# Side-chain replacements in a nanobody against MobB

The target is a molybdopterin-guanine dinucleotide biosynthesis protein B (MobB) domain-containing protein from Bacillales.

Target sequence: MDVNLPILQLAGYQNSGKTTAAQILIKRAVKEGFQLGSIKHHGHGGEPDGTRLTKDSHKHLQAGAAVSAVEGNGMLQLSNQKGHWTLDQLIVIYQGLEVDGILVEGYKMAHYSKIVMIGKQEDTLLLSELTNIVAVIRDKTVKIDETSFPVFTREEEEKYSRWFIDFLRG

Starting nanobody, numbered sequentially like the target: QVQLQESGGGLVQAGGSLRLSCAASGTISDISRTGWYRQAPGKEREFVATITRSGSTRYADSVKGRFTISRDNAKNTVYLQMNSLKPEDTAVYYCAVFIRGRGITLYWGQGTQVTVSS

All structures and binding outcomes here are computed predictions, and none comes from an assay.

## 1. L106E

Binder L106, in CDR3, rests against target F34. After L106E, the predicted affinity for the target is higher, and this variant becomes the running best.

E106 lies along target R169 and forms a salt bridge with it, the likely source of the gain. Other contacts shift too: binder F98 leaves target F34, binder I104 trades target P6 for L168, and binder R58 adds a hydrogen bond to target Q35.

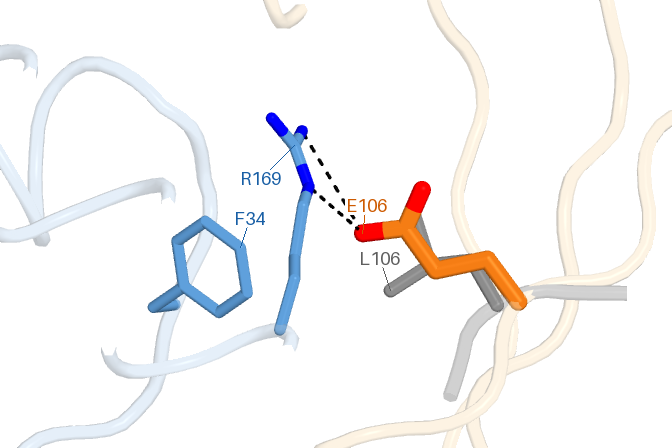
L106E beside target F34 and R169, with the old side chain gray, the new one orange and target residues blue. In every panel, a dashed line is a polar contact in that particular model; the discussion ignores those that don't recur across predictions.

## 2. T57L

Binder T57, in CDR2, has no lasting contact with the target. Predicted binding under T57L is impaired, so T57 stays.

Leucine makes no lasting contact either, and the contacts do not explain the loss. The β-branched threonine may better support the strand next to binder R58.

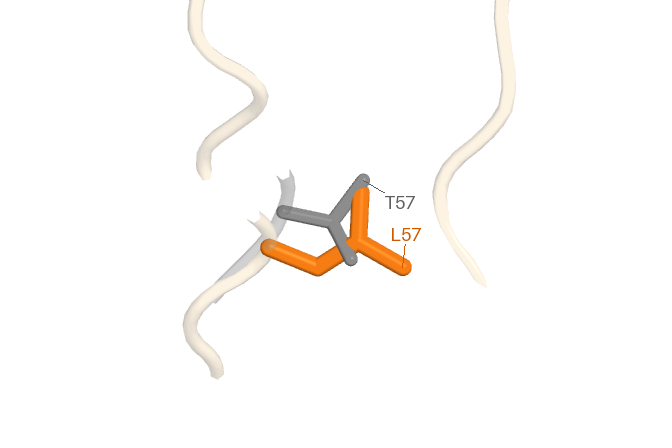
T57L, with no target residue near enough to draw.

## 3. G103K

Binder G103, in CDR3, only grazes target P6, L168, R169 and G170. Under G103K, the modelled affinity moves upward, and K103 joins E106 in the running best.

Lysine settles against R169 and G170 at the target's C-terminal end, plausibly covering surface that glycine cannot. Binder R100 also gains contact with target Q95, and the backbone hydrogen bond from binder G101 to target L5, seen in the starting design, registers again.

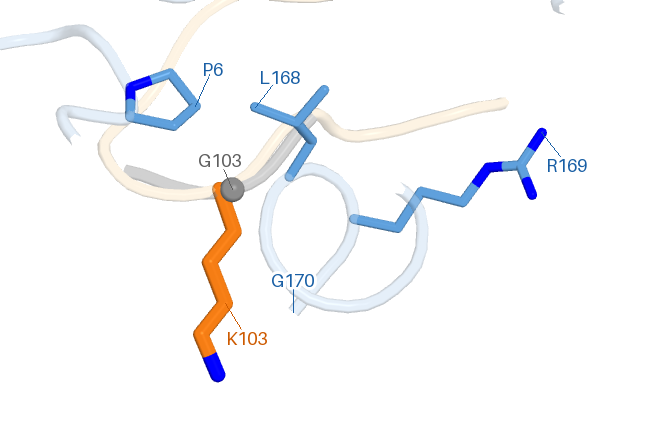
G103K with target P6, L168, R169 and G170.

## 4. R33T

Binder R33, in CDR1, forms a salt bridge with target D100 and a hydrogen bond to the backbone of target G33. Modelling R33T suggests much poorer binding to the target, and R33 is kept.

Threonine only brushes target D100, while binder R58 loses its bonds to the backbone of target V30 and G33. A short, neutral side chain probably cannot span this gap, and new packing elsewhere does not compensate.

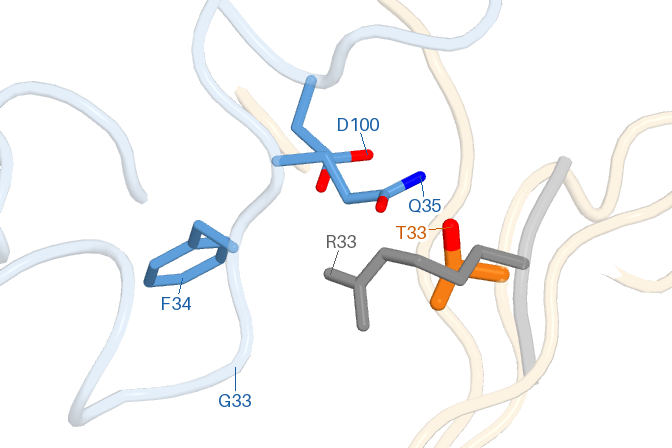
R33T with target G33, F34, Q35 and D100.

## 5. G101H

Binder G101, in CDR3, shares a backbone hydrogen bond with target L5. Here is the call for G101H: predicted binding is sharply down. The running best stands.

Histidine keeps that bond and adds a backbone bond to target N4, so the contacts do not account for the drop. The loop may need a conformation or a close fit that glycine allows more easily.

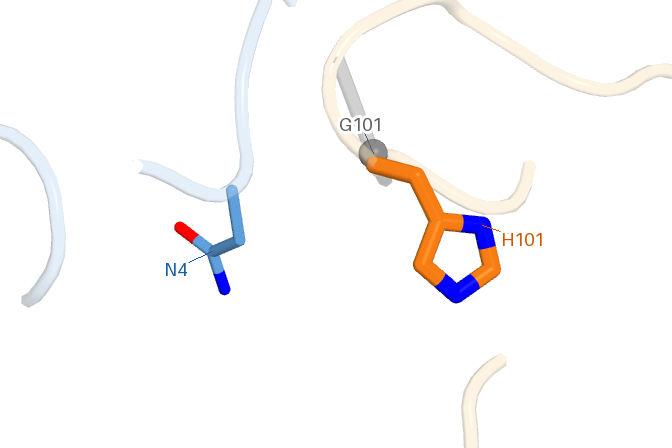
G101H next to target N4.

## 6. G101S

Serine now takes the place of binder G101, the backbone partner of target L5. After G101S, the computed affinity is far lower, and glycine stays.

Serine also bonds through its backbone to target N4 and L5. With both a small and a large side chain costly, glycine's backbone freedom is a likelier explanation than bulk alone.

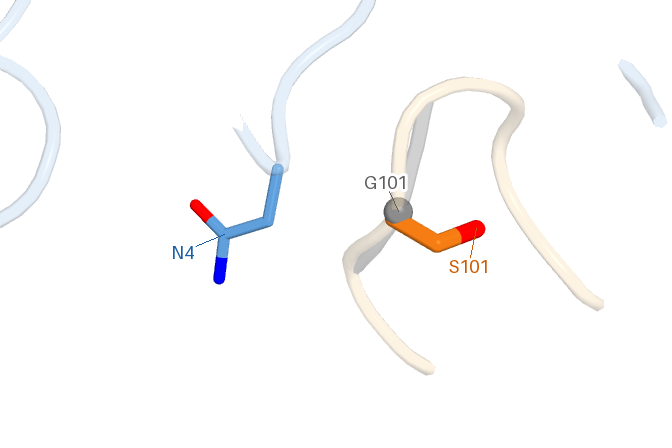
G101S next to target N4.

## 7. R33N

Asparagine replaces binder R33, which links target D100 and the backbone of target G33. Binding under R33N is predicted to be severely impaired, so the variant is dropped.

Binder N33 and S32 both hydrogen-bond to target D100, but the salt bridge and the G33 bond are gone, as is the bond from binder G101 to target L5. Taken with R33T, this suggests that neutral polar groups cannot stand in for arginine's charge and reach.

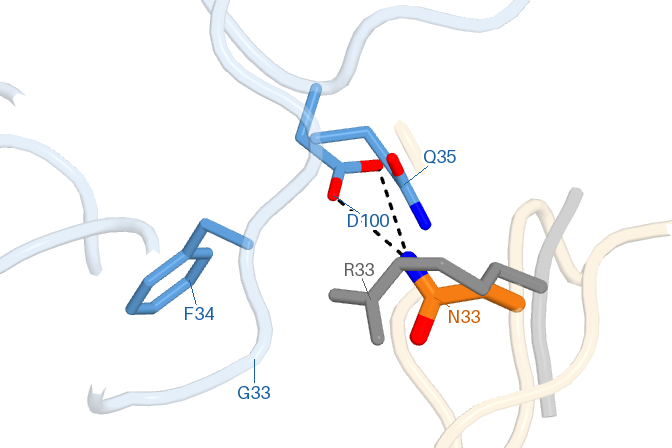
R33N with target G33, F34, Q35 and D100.

## 8. T52Y

Binder T52, in CDR2, touches target E98 and hydrogen-bonds to it. Under T52Y, the expected affinity hardly moves, and the running best keeps T52.

Tyrosine lies against target Q35 and E98 without that hydrogen bond. Binder S56 picks up a bond to target E98, while binder R58 loses its bond to target Q35. The gains and losses appear to cancel.

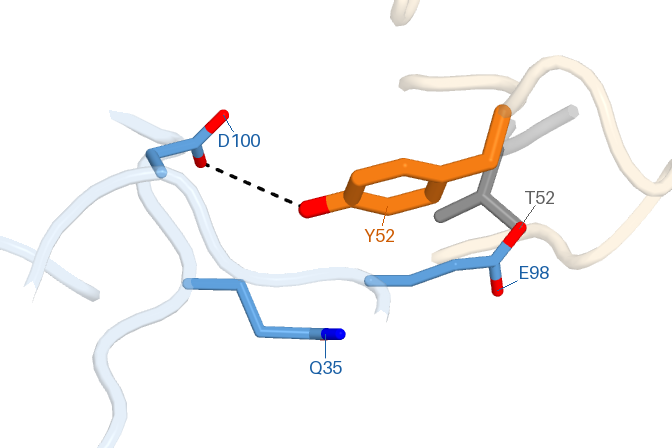
T52Y with target Q35, E98 and D100.

## 9. R58L

Binder R58, in CDR2, hydrogen-bonds to target Q35 and to the backbone of target V30, G33 and F34, and also leans on G33. Modelling R58L suggests poorer binding, so R58 remains.

Leucine retains only the packing against target G33. Its side chain has no donors for the target's carbonyl oxygens, which likely explains the loss.

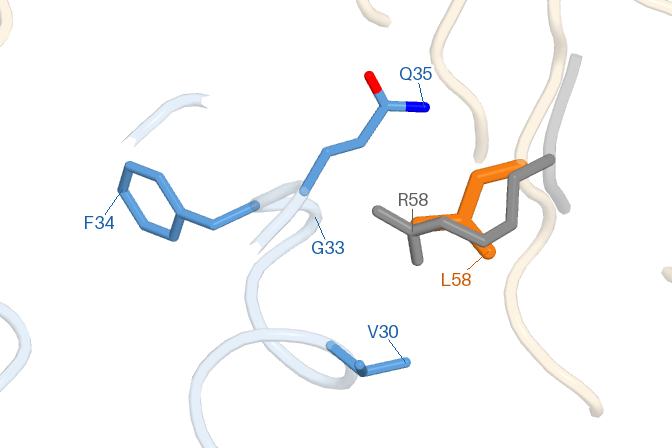
R58L with target V30, G33, F34 and Q35.

## 10. R58K

Lysine replaces binder R58 in its hydrogen-bond network with target V30, G33, F34 and Q35. The call for R58K is that predicted binding is down, and the running best is unchanged.

K58 bonds only to the backbone of target F34. Positive charge alone seems insufficient: arginine's broad guanidinium group can reach acceptors spread more widely than lysine's amine can.

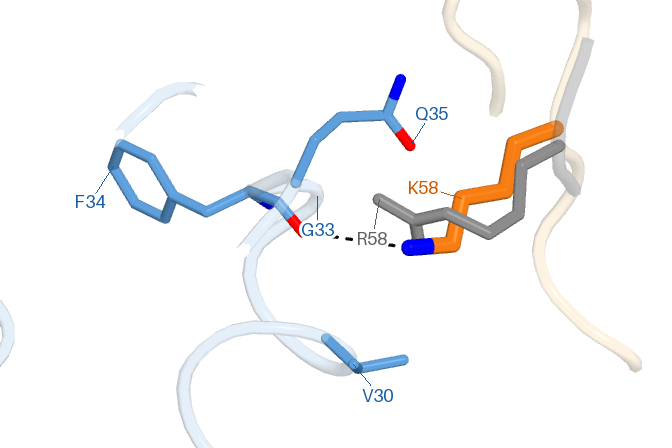
R58K with target V30, G33, F34 and Q35.

## 11. R100W

Binder R100, in CDR3, sits against target L5 and Q95 and hydrogen-bonds to the backbone of target Q95 and L97. After R100W, the predicted affinity is much lower, and arginine is retained.

Tryptophan contacts target L5, E98, V99 and D100 and hydrogen-bonds to D100, but the backbone bonds disappear. Binder R58 also loses its bond to target Q35. Arginine probably caps the carbonyls at the end of a target helix, a role that aromatic packing does not fill.

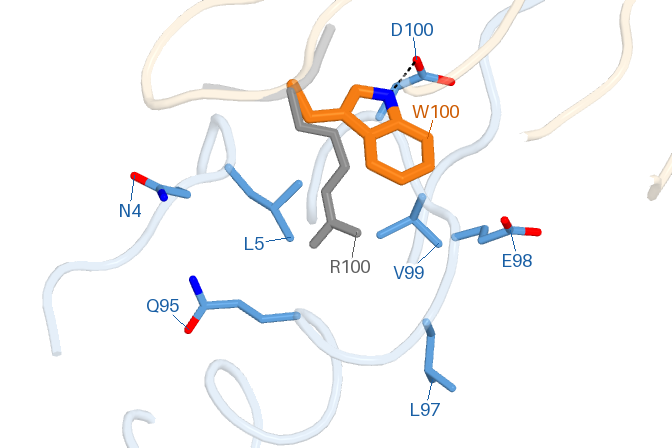
R100W with target L5, Q95, L97, E98, V99 and D100.

## 12. I104M

Binder I104, in CDR3, nestles among target P6, F34, D100 and L168, with a backbone hydrogen bond to L168. Modelled binding under I104M is roughly preserved, and I104 stays.

Methionine touches target F34, D100 and R169, and the backbone bond moves to R169. Binder K103 loses contact with target R169 and binder G101 its bond to target L5, while binder R100 gains contacts. The loop seems able to rearrange around another hydrophobic side chain at little net cost.

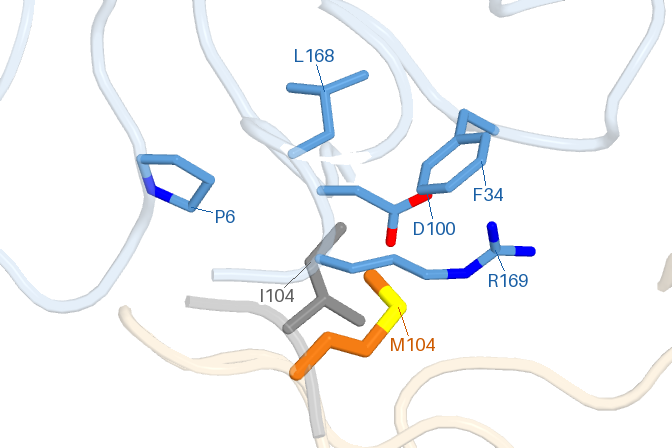
I104M with target P6, F34, D100, L168 and R169.

## 13. R102E

Binder R102, in CDR3, skims target V3, N4, L5 and P6. Under R102E, the computed affinity stays about level, and the replacement is not carried forward.

Glutamate makes the same faint contacts. Tolerance of a charge reversal suggests that this side chain mostly faces solvent.

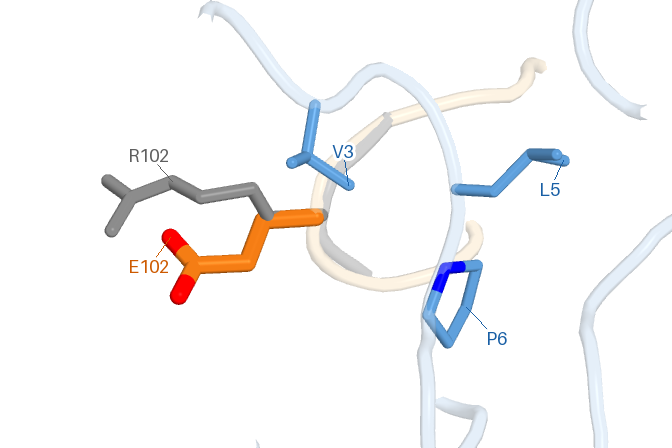
R102E with target V3, L5 and P6.

## 14. R53K

Binder R53, in CDR2, has only glancing contact with target E98. Modelling R53K suggests essentially unchanged binding, so R53 is kept.

K53 hydrogen-bonds to target E98 through its own backbone. Either residue could offer that bond, so the choice between them probably matters little.

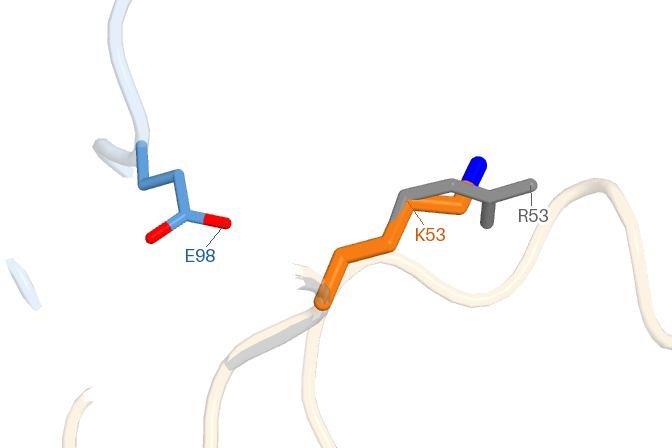
R53K near target E98.

## 15. K103Q

Binder K103 lies against target R169 and G170. For K103Q, the prediction is that binding is down, and lysine stays.

Glutamine touches the same residues, so the contacts leave the difference unexplained. Losing the positive charge or part of lysine's nonpolar stem could be responsible.

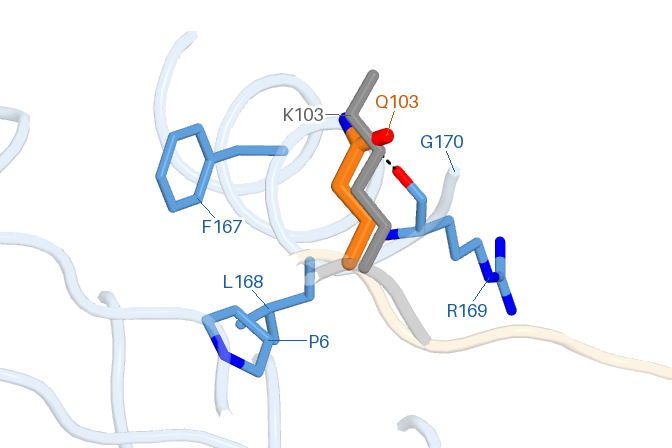
K103Q with target P6 and F167 through G170.

## 16. K103Y

Tyrosine replaces binder K103 beside target R169 and G170. After K103Y, the expected affinity is about the same, and the running best keeps K103.

The ring covers target L168 as well as R169 and G170, while binder R100 loses its packing against target Q95. A positive charge thus looks dispensable. Lysine and tyrosine may both offer nonpolar surface that glycine and glutamine supply less well.

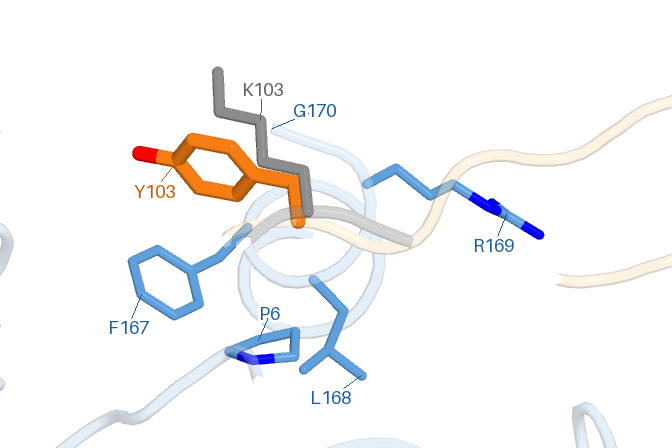
K103Y with target P6 and F167 through G170.

## The final design

The best design overall is L106E+G103K. Its predicted binding is far better than that of the starting nanobody, and its interface is modelled with confidence.

Final sequence: QVQLQESGGGLVQAGGSLRLSCAASGTISDISRTGWYRQAPGKEREFVATITRSGSTRYADSVKGRFTISRDNAKNTVYLQMNSLKPEDTAVYYCAVFIRGRKITEYWGQGTQVTVSS

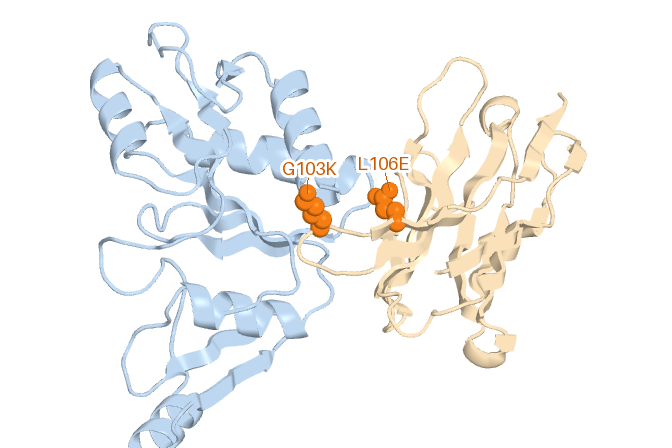
The final complex, with the target pale blue, the binder pale orange and the side chains of L106E+G103K as orange spheres.

## What this target wants from a binder

The predictions favor arginine at binder positions 33, 58 and 100. R33 pairs with target D100, R58 bonds to the target backbone at V30, G33 and F34, and R100 does so at Q95 and L97. In CDR3, they also favor glycine at 101, a long or aromatic side chain at 103, a hydrophobic one such as isoleucine or methionine at 104, and glutamate at 106 opposite target R169.

Binder positions 52, 53 and 102 accept the replacements tried without clear benefit. The largest predicted losses come from replacing binder R33, R100 or G101, even when new contacts appear. The predictions also disfavor leucine at 57, leucine or lysine at 58, and glutamine at 103.